Interviewer: How does a helical minibinder grip a surface where aromatic and aliphatic side chains lie among charged ones? That is the problem posed by this site on a GntR family transcriptional regulator from Bacillales.

The target is: MNVKQSNLRSVRDQIYYFLMEDIMKFRLVPGTHISEKEISERYEVSRTPVREAFLQLSKEGLLEIYPQKGTRVSLIDLNLVEEARFMRENLEKAVAELACEEFSDEAMLELERNLKMQEMSIEQKNYESLFDLDEAFHKTIFEGCRKSNIWSVIQQMNVPFRRIRFLRLAADFNWNTIYQQHAAIAEAIKSKQPTEARRIAEEHLKLVIVDKEMLIEEFPGYFKK

The starting binder is: MRREKRRELEEEYEKFKEEAQKYFKKAEQEVEKIYKEAMEKAGKGKRKEVLFLYFQIADEISAVFSRPMIRAFMLYEELLKKL

Computed backbone of the complex, before any changes:
């Protein structure tokens, strides 16, 4: 879900954007109860565009609407995290391998720029920037291989995976390790080492398994079994 | 003349949006720095509590910026209709 504020054309789209950002960045944590009335009052808008935004967020798995019981920010579904991880691991290692043979010079420069910005964000302890740069890094690899449509399909299942990655960054788990793996993938692509690019990408996506277990132990109330 | 007025209104709205987003990002960065310093000083049993407080503060900051952004968009749309 990569919605830019510049593409918002209605009050509903504005409300959707801000709620989506608040949920994704744990400003509204998993399990929080919210209501159309509370959000209408928060933004000083009528309830109709709020209800429409709630419905869209529910369709995307970020809200759970219970008739007559209220609305809750969705818990992170561990089964969906693993499905997304499995999909991303297998597609990303294949695309990383392909990138060693079919990668545009423009995409390579963008990866290098992205890595420099990641390094600066780590030095500045700016985890929201790191979260955005992480997604952009992987997106650039797909784009550089002319696989942008595959990346778009990935995004349809990616919400639970992105939520756990944001929590990991905010909890300060393995920042340097993730950055080093990104840098190693980019280097393998630049050096045209397809076996190494595939191996590192696989290792990178499997790291989420370890991070997931630590986060569940520390924040058990954020996760759905 | 009406077209010129519409372009001027759009430019002013976009300028406001861009400036507000800069201030919002700056406020977020300052709170993140304070949060990370607190996290480094926290013992293991306090890290979850510090992170939760950070999320609450981030939510309050988001609300401070989100409401005027939505109100500005509504005003912009209303003014466009009067042109």
């Amino acid at each position: 879900m990569n919605v830019k504020q510049s593409n918002l054309r209605s009050v509903r789209d504005q409300i959707y954007y801000f709620l989506m950002e608040d949920i994704m960045k744990f400003r509204l944590v998993p399990g929080t109860h919210i209501s159309e009335k509370e959000i209408s009052e928060r933004y000083e808008v009528s309830r109709t565009p709020v209800r429409e935004a709630f419905l869209q967020l529910s369709k995307e798995g970020l809200l759970e609407i219970y008739p007559q019981k209220g609305t809750r920010v969705s818990l992170i579904d561990l089964n969906l995290v693993e499905e997304a991880r499995f999909m991303r691991e297998n597609l990303e290692k294949a695309v990383a391998e392909l990138a060693c043979e079919e990668f545009s010079d423009e995409a390579m420069l963008e990866l290098e720029r992205n890595l420099k910005m990641q390094e600066m964000s780590i030095e500045q302890k700016n985890y929201e920037s790191l979260f955005d740069l992480d997604e952009a890094f992987h997106k650039t690899i797909f784009e550089g291989c002319r696989k942008s449509n595959i990346w778009s399909v990935i995004q349809q299942m990616n919400v639970p995976f992105r939520r756990i990655r944001f929590l990991r960054l905010a909890a300060d788990f393995n920042w340097n390790t993730i950055y080093q793996q990104h840098a190693a993938i980019a280097e393998a692509i630049k050096s045209k080492q397809p076996t190494e690019a595939r191996r590192i990408a696989e290792e990178h996506l499997k790291l989420v398994i370890v991070d997931k277990e630590m986060l569940i132990e520390e924040f058990p109330g954020y996760f759905k079994k | 003349m009406r077209r010129e007025k519409r372009r001027e209104l759009e430019e002013e709205y976009e300028k406001f949006k861009e400036e507000a987003q800069k201030y919002f990002k700056k406020a977020e960065q300052e709170v993140e720095k304070i949060y990370k310093e607190a996290m480094e000083k926290a013992g293991k049993g306090k890290r979850k509590e510090v992170l939760f407080l950070y999320f609450q503060i981030a939510d309050e900051i988001s609300a401070v910026f989100s409401r005027p952004m939505i109100r500005a968009f509504m005003l912009y749309e209303e003014l466009l209709k009067k042109l």

Designer: It has to cover greasy patches without leaving nearby charges short of water or partners. The structures and binding effects here are all computed, and none has been tested experimentally.

Interviewer: The first step is R67Y, in binder helix 2. Arg67 lies against target Tyr43 and forms a salt bridge with Glu44. Is the substitution likely to harm binding?

Designer: Yes, likely very harmful. No reliable bound arrangement emerges, perhaps because tyrosine has no positive charge to offer Glu44.

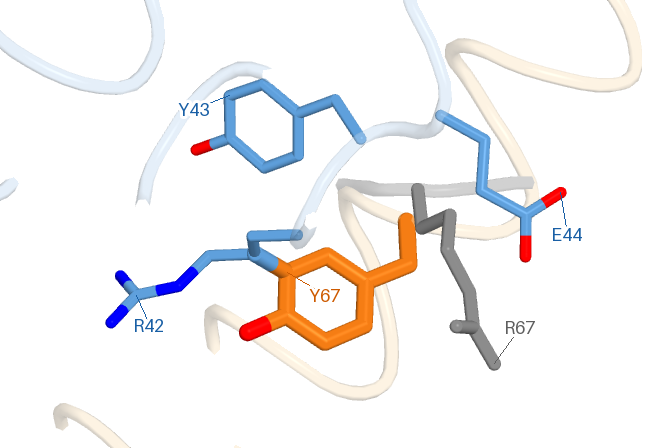
R67Y beside target Arg42, Tyr43 and Glu44, with the old side chain gray, the new one orange and target residues blue. Here and below, any dashes link polar atoms that lie close in one sampled model; the description keeps to bonds found in a majority of the models.

Interviewer: Binder Leu51, also in helix 2, rests on target Ala170, Ala171 and Phe219. Sort L51N: stronger binder, weaker binder or no change?

Designer: A much weaker binder is predicted, with no dependable placement. A polar amide probably suits that nonpolar patch poorly.

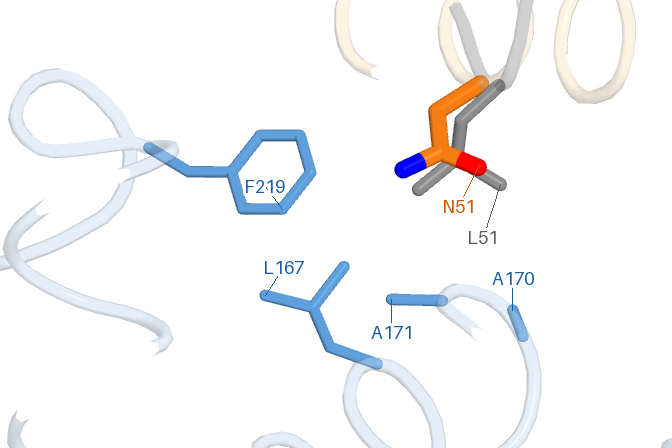
L51N, overlaid on the earlier pose, near target Ala170, Ala171 and Phe219.

Interviewer: Next come Y35Q and F55Y together. Binder Tyr35, in helix 1, touches target Tyr127 and hydrogen-bonds to the Ala170 backbone. Binder Phe55, in helix 2, meets target Phe26, Val29, Leu167 and Ala170. Is this a better binder than the start?

Designer: No, it is predicted to be far poorer, and its position is uncertain. Losing one ring could hurt, as could putting a hydroxyl among nonpolar groups, but the two effects cannot be separated.

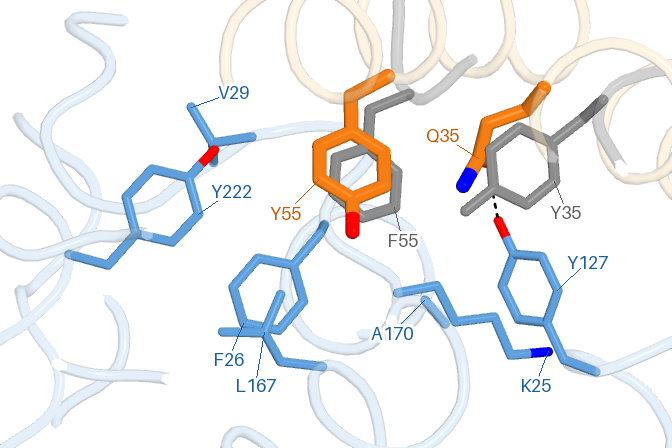
Y35Q and F55Y with target Phe26, Val29, Tyr127, Leu167 and Ala170.

Interviewer: Asp59, in binder helix 2, touches target Arg27 and forms a salt bridge and a backbone hydrogen bond with Arg42, while sitting near Asp22. Is D59L likely to be harmful?

Designer: No, likely beneficial, and it becomes the best design so far. Leu59 settles against target Asp22, Arg27 and Leu28, and binder Ser62 now reaches Arg27, though binder Arg71 loses its hydrogen bond to the target's Glu44 backbone. Relief of charge repulsion and added packing apparently outweigh the lost salt bridge.

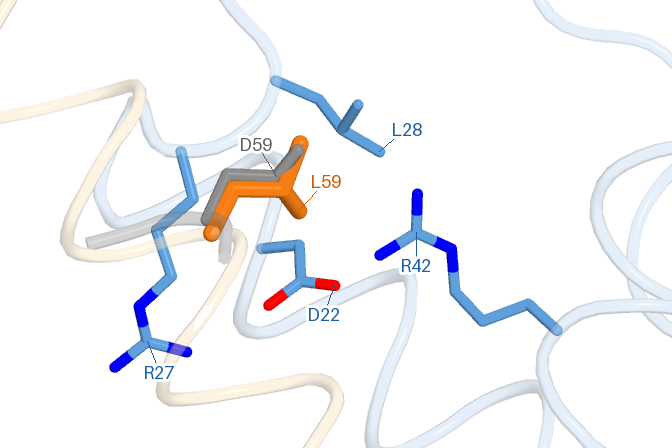
D59L among target Asp22, Arg27, Leu28 and Arg42.

Interviewer: With Leu59 kept, take I70Q. Binder Ile70, further along helix 2, nestles against target Ile15, Phe18 and Tyr43. Stronger, weaker or unchanged?

Designer: Far weaker, by prediction, with no convincing docked structure. Burying glutamine in that hydrophobic cluster would presumably strip away its water without compensation.

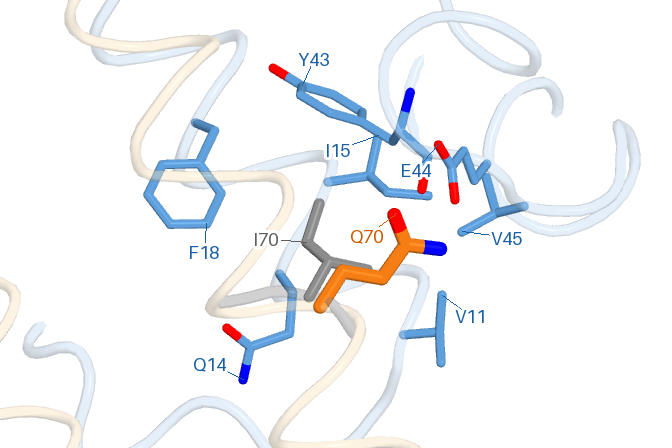
I70Q, overlaid on the earlier pose, near target Ile15, Phe18 and Tyr43.

Interviewer: Now Y13N with R67M. Binder Tyr13, in helix 1, only grazes target Gln14. Binder Arg67 currently touches target Tyr43 and Glu44 and hydrogen-bonds to the Arg42 backbone. Does the pair beat the best design so far?

Designer: No, expected binding is much poorer, and the complex is unresolved. Removing the charge at 67 again accompanies a large loss, although Y13N may contribute.

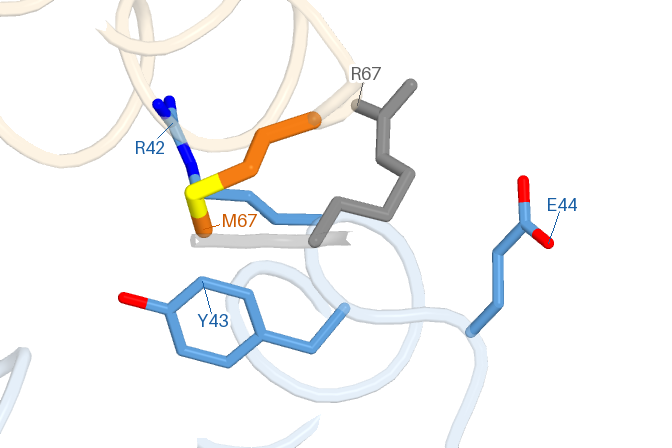
R67M, overlaid on the earlier pose, beside target Arg42, Tyr43 and Glu44.

Interviewer: R67K replaces that same arginine, with the same contacts. Is it likely to hurt binding?

Designer: No, it likely helps, and it is carried forward. Lys67 keeps the contact with target Tyr43 and restores the Glu44 salt bridge. Binder Ser66 gains a hydrogen bond to Tyr43 and binder Met74 meets target Val45, while binder Ala63 leaves target Arg42. The shorter side chain may place its positive charge better.

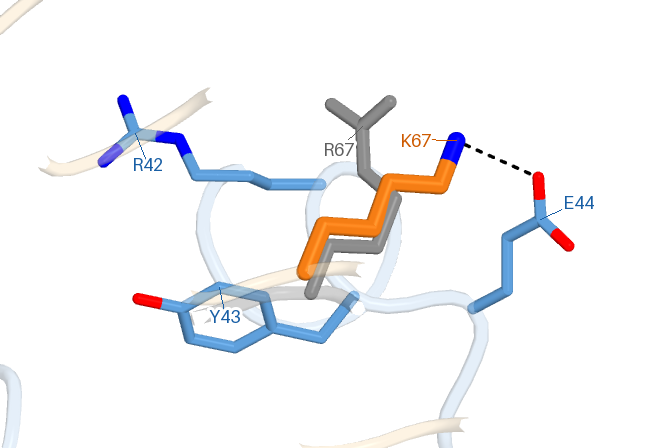
R67K beside target Arg42, Tyr43 and Glu44.

Interviewer: Binder Tyr35 still hydrogen-bonds to the target's Ala170 backbone. Where does Y35D belong: stronger, weaker or no change?

Designer: Much weaker in the prediction, which yields no trustworthy pose. Aspartate is probably too short to reach, and it lacks tyrosine's ring and donor hydroxyl.

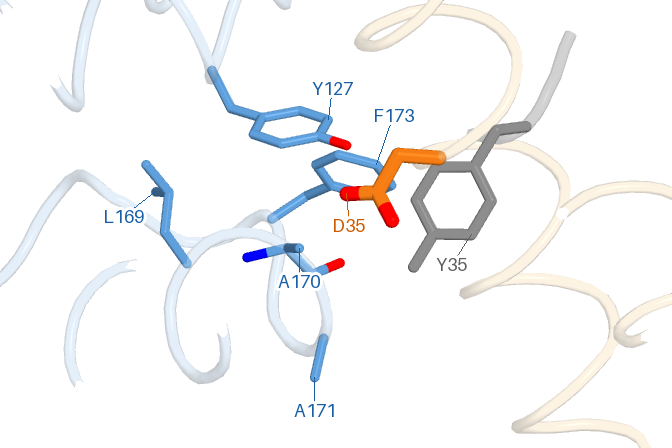
Y35D, overlaid on the earlier pose, near target Tyr127, Ala170 and Phe173.

Interviewer: F52G and E77L both alter binder helix 2. Phe52 only brushes target Val29 and Tyr222, and Glu77 skims target Arg9, Ser10 and Val11. Is this version the better binder?

Designer: No, it is computed to be far poorer, without a settled placement. Such light contacts don't explain that. Glycine might destabilize the helix, but neither substitution appears alone.

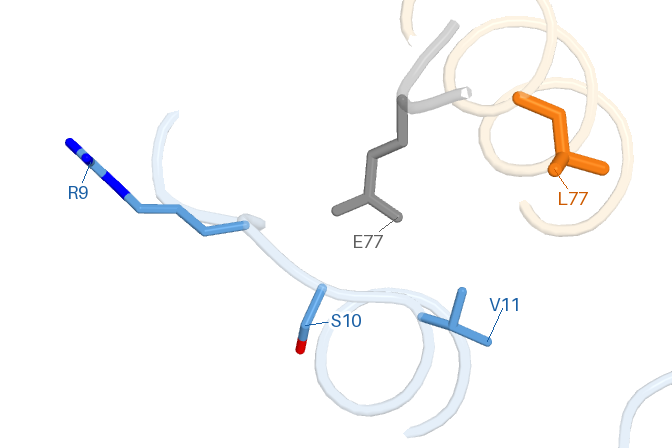
E77L, overlaid on the earlier pose, near target Arg9, Ser10 and Val11.

Interviewer: Binder Phe55 still lies against target Phe26, Val29, Leu167 and Ala170. Is F55L likely to be harmful?

Designer: Yes, likely harmful. Leu55 retains only Phe26, and although binder Ile70 picks up target Gln14, the smaller side chain seems unable to span the patch.

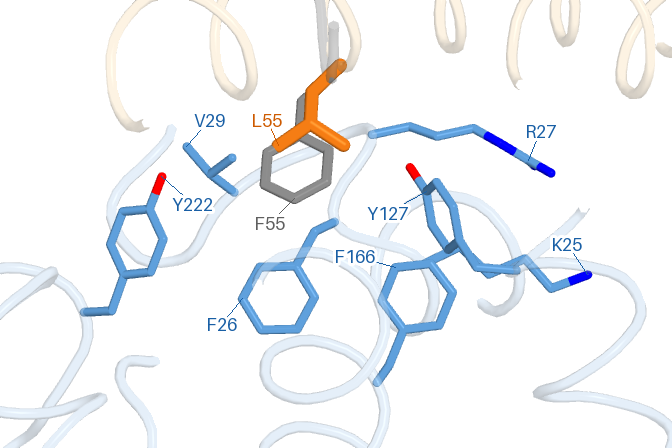
F55L with target Phe26, Val29, Tyr127 and Tyr222.

Interviewer: And F55W, replacing the same phenylalanine on that patch: stronger, weaker or unchanged?

Designer: Predicted stronger, so it joins Leu59 and Lys67. Trp55 covers target Phe26, Val29 and Leu167 and hydrogen-bonds to Tyr127. The indole plausibly suits this spot by combining a broad face with an NH donor. Elsewhere, binder Lys36 bonds to the target's Gln124 backbone, and binder Glu32 parts from target Tyr127 and the like-charged Glu128.

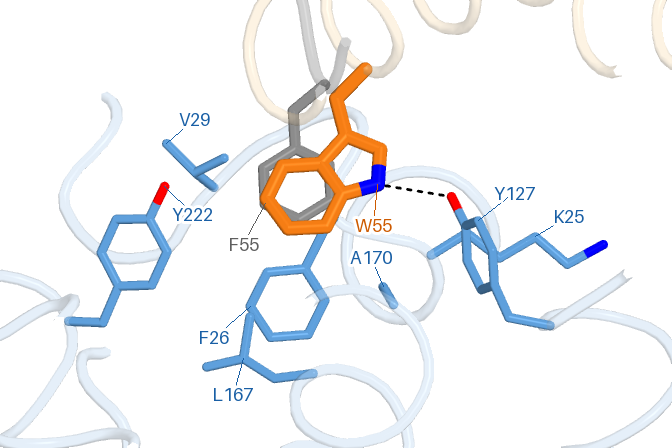
F55W with target Phe26, Val29, Tyr127 and Leu167.

Interviewer: The next step pairs Q21Y with W55L. Binder Gln21, in helix 1, hydrogen-bonds to target Gln5, and Trp55 has the contacts you just described. Does this improve on the best design so far?

Designer: No, modelled binding is poorer. Tyr21 hardly reaches target Met1, Leu55 holds only target Phe26, and the binder's Lys25 comes near the target's Lys25. The earlier leucine result suggests position 55 explains at least part of the loss.

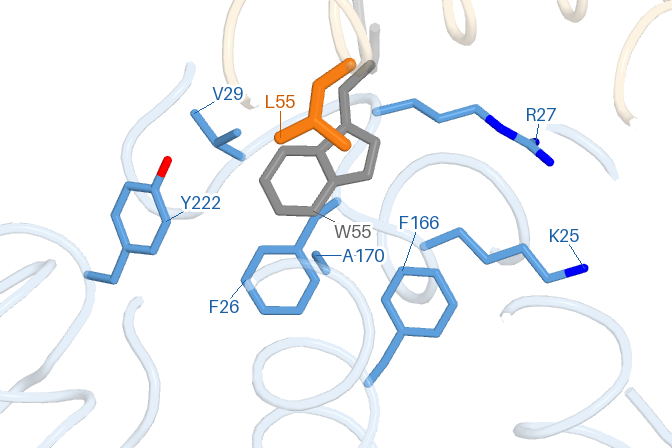
W55L with target Phe26, Val29, Ala170 and Tyr222.

Interviewer: Consider Q21K with S66E. Binder Gln21 has its bond to target Gln5, while Ser66, in binder helix 2, touches target Phe18 and hydrogen-bonds to Tyr43. Is the pair likely to do harm?

Designer: No, likely about neutral, and it is not kept. Lys21 has no lasting contact. Glu66 preserves serine's interactions but approaches the negative charge of target Asp22. Both positions may be tolerant, or the effects may cancel.

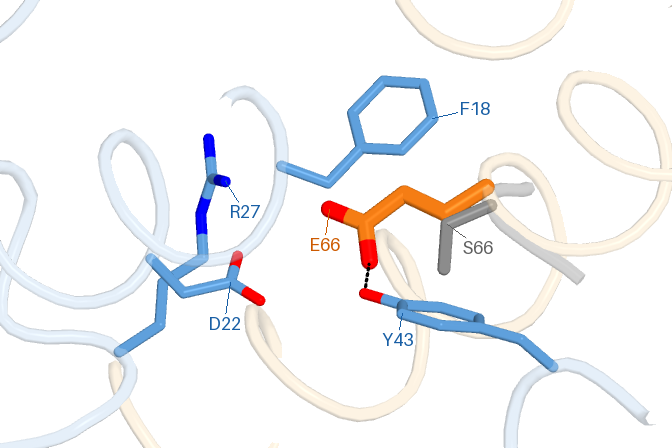
S66E near target Phe18, Asp22, Arg27 and Tyr43.

Interviewer: Binder Phe65, in helix 2, leans on target Phe18. Is F65L stronger, weaker or no change?

Designer: Weaker, according to the prediction. Leu65 makes no consistent contact with the target, suggesting that the ring supplies the reach.

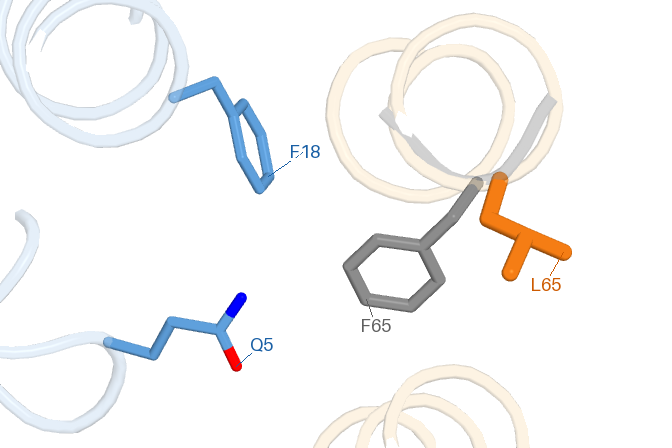
F65L near target Gln5 and Phe18.

Interviewer: What about A58Q with F65Y, both in binder helix 2? Ala58 touches target Arg27, and Phe65 rests on target Phe18. Is that a better binder than the best design so far?

Designer: Yes, it is predicted to be better, and both are kept. Gln58 still meets Arg27 and Tyr65 still meets Phe18, while binder Gln21, Tyr35 and Met39 lose contacts with target Gln5, Tyr127 and Phe173, respectively. The contacts don't explain the gain, and neither substitution can take sole credit.

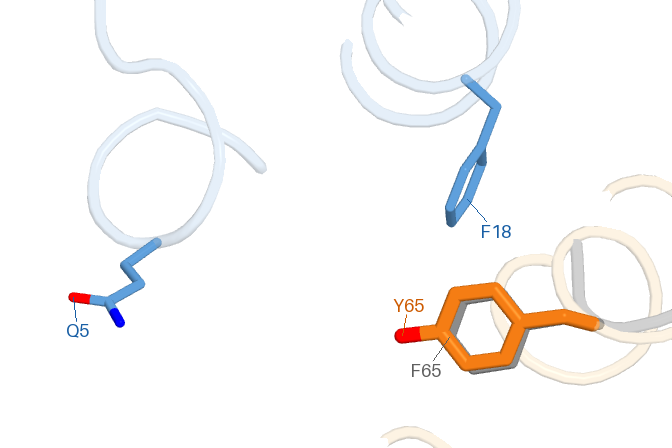
F65Y near target Gln5 and Phe18.

Interviewer: Which design is best overall?

Designer: The one carrying F55W, A58Q, D59L, F65Y and R67K. It is predicted to bind far better than the start, with a confidently modelled interface.

Its sequence is: MRREKRRELEEEYEKFKEEAQKYFKKAEQEVEKIYKEAMEKAGKGKRKEVLFLYWQIQLEISAVYSKPMIRAFMLYEELLKKL

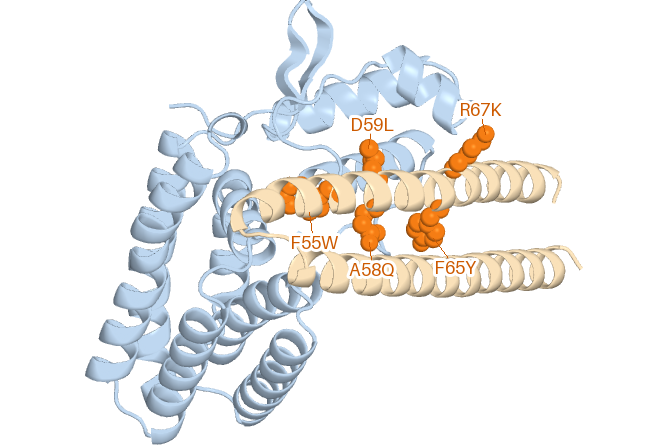
The final complex, with the target pale blue, the binder pale orange and side chains that differ from the start as orange spheres.

Interviewer: So what does this target want from a binder?

Designer: The predictions favor an interface carried mainly by helix 2. They favor nonpolar side chains at binder positions 51 and 70, tryptophan at 55 against target Phe26 and Tyr127, and leucine over aspartate at 59 beside target Asp22. At 67 they prefer a positive charge, especially lysine, facing target Glu44, and at 65 an aromatic ring against target Phe18. Glutamine at 58 is supported only together with tyrosine at 65. In helix 1, they favor keeping Tyr35.

They disfavor polar amides at 51 or 70, leucine at 55 or 65, aspartate at 35, and the uncharged replacements tried at 67.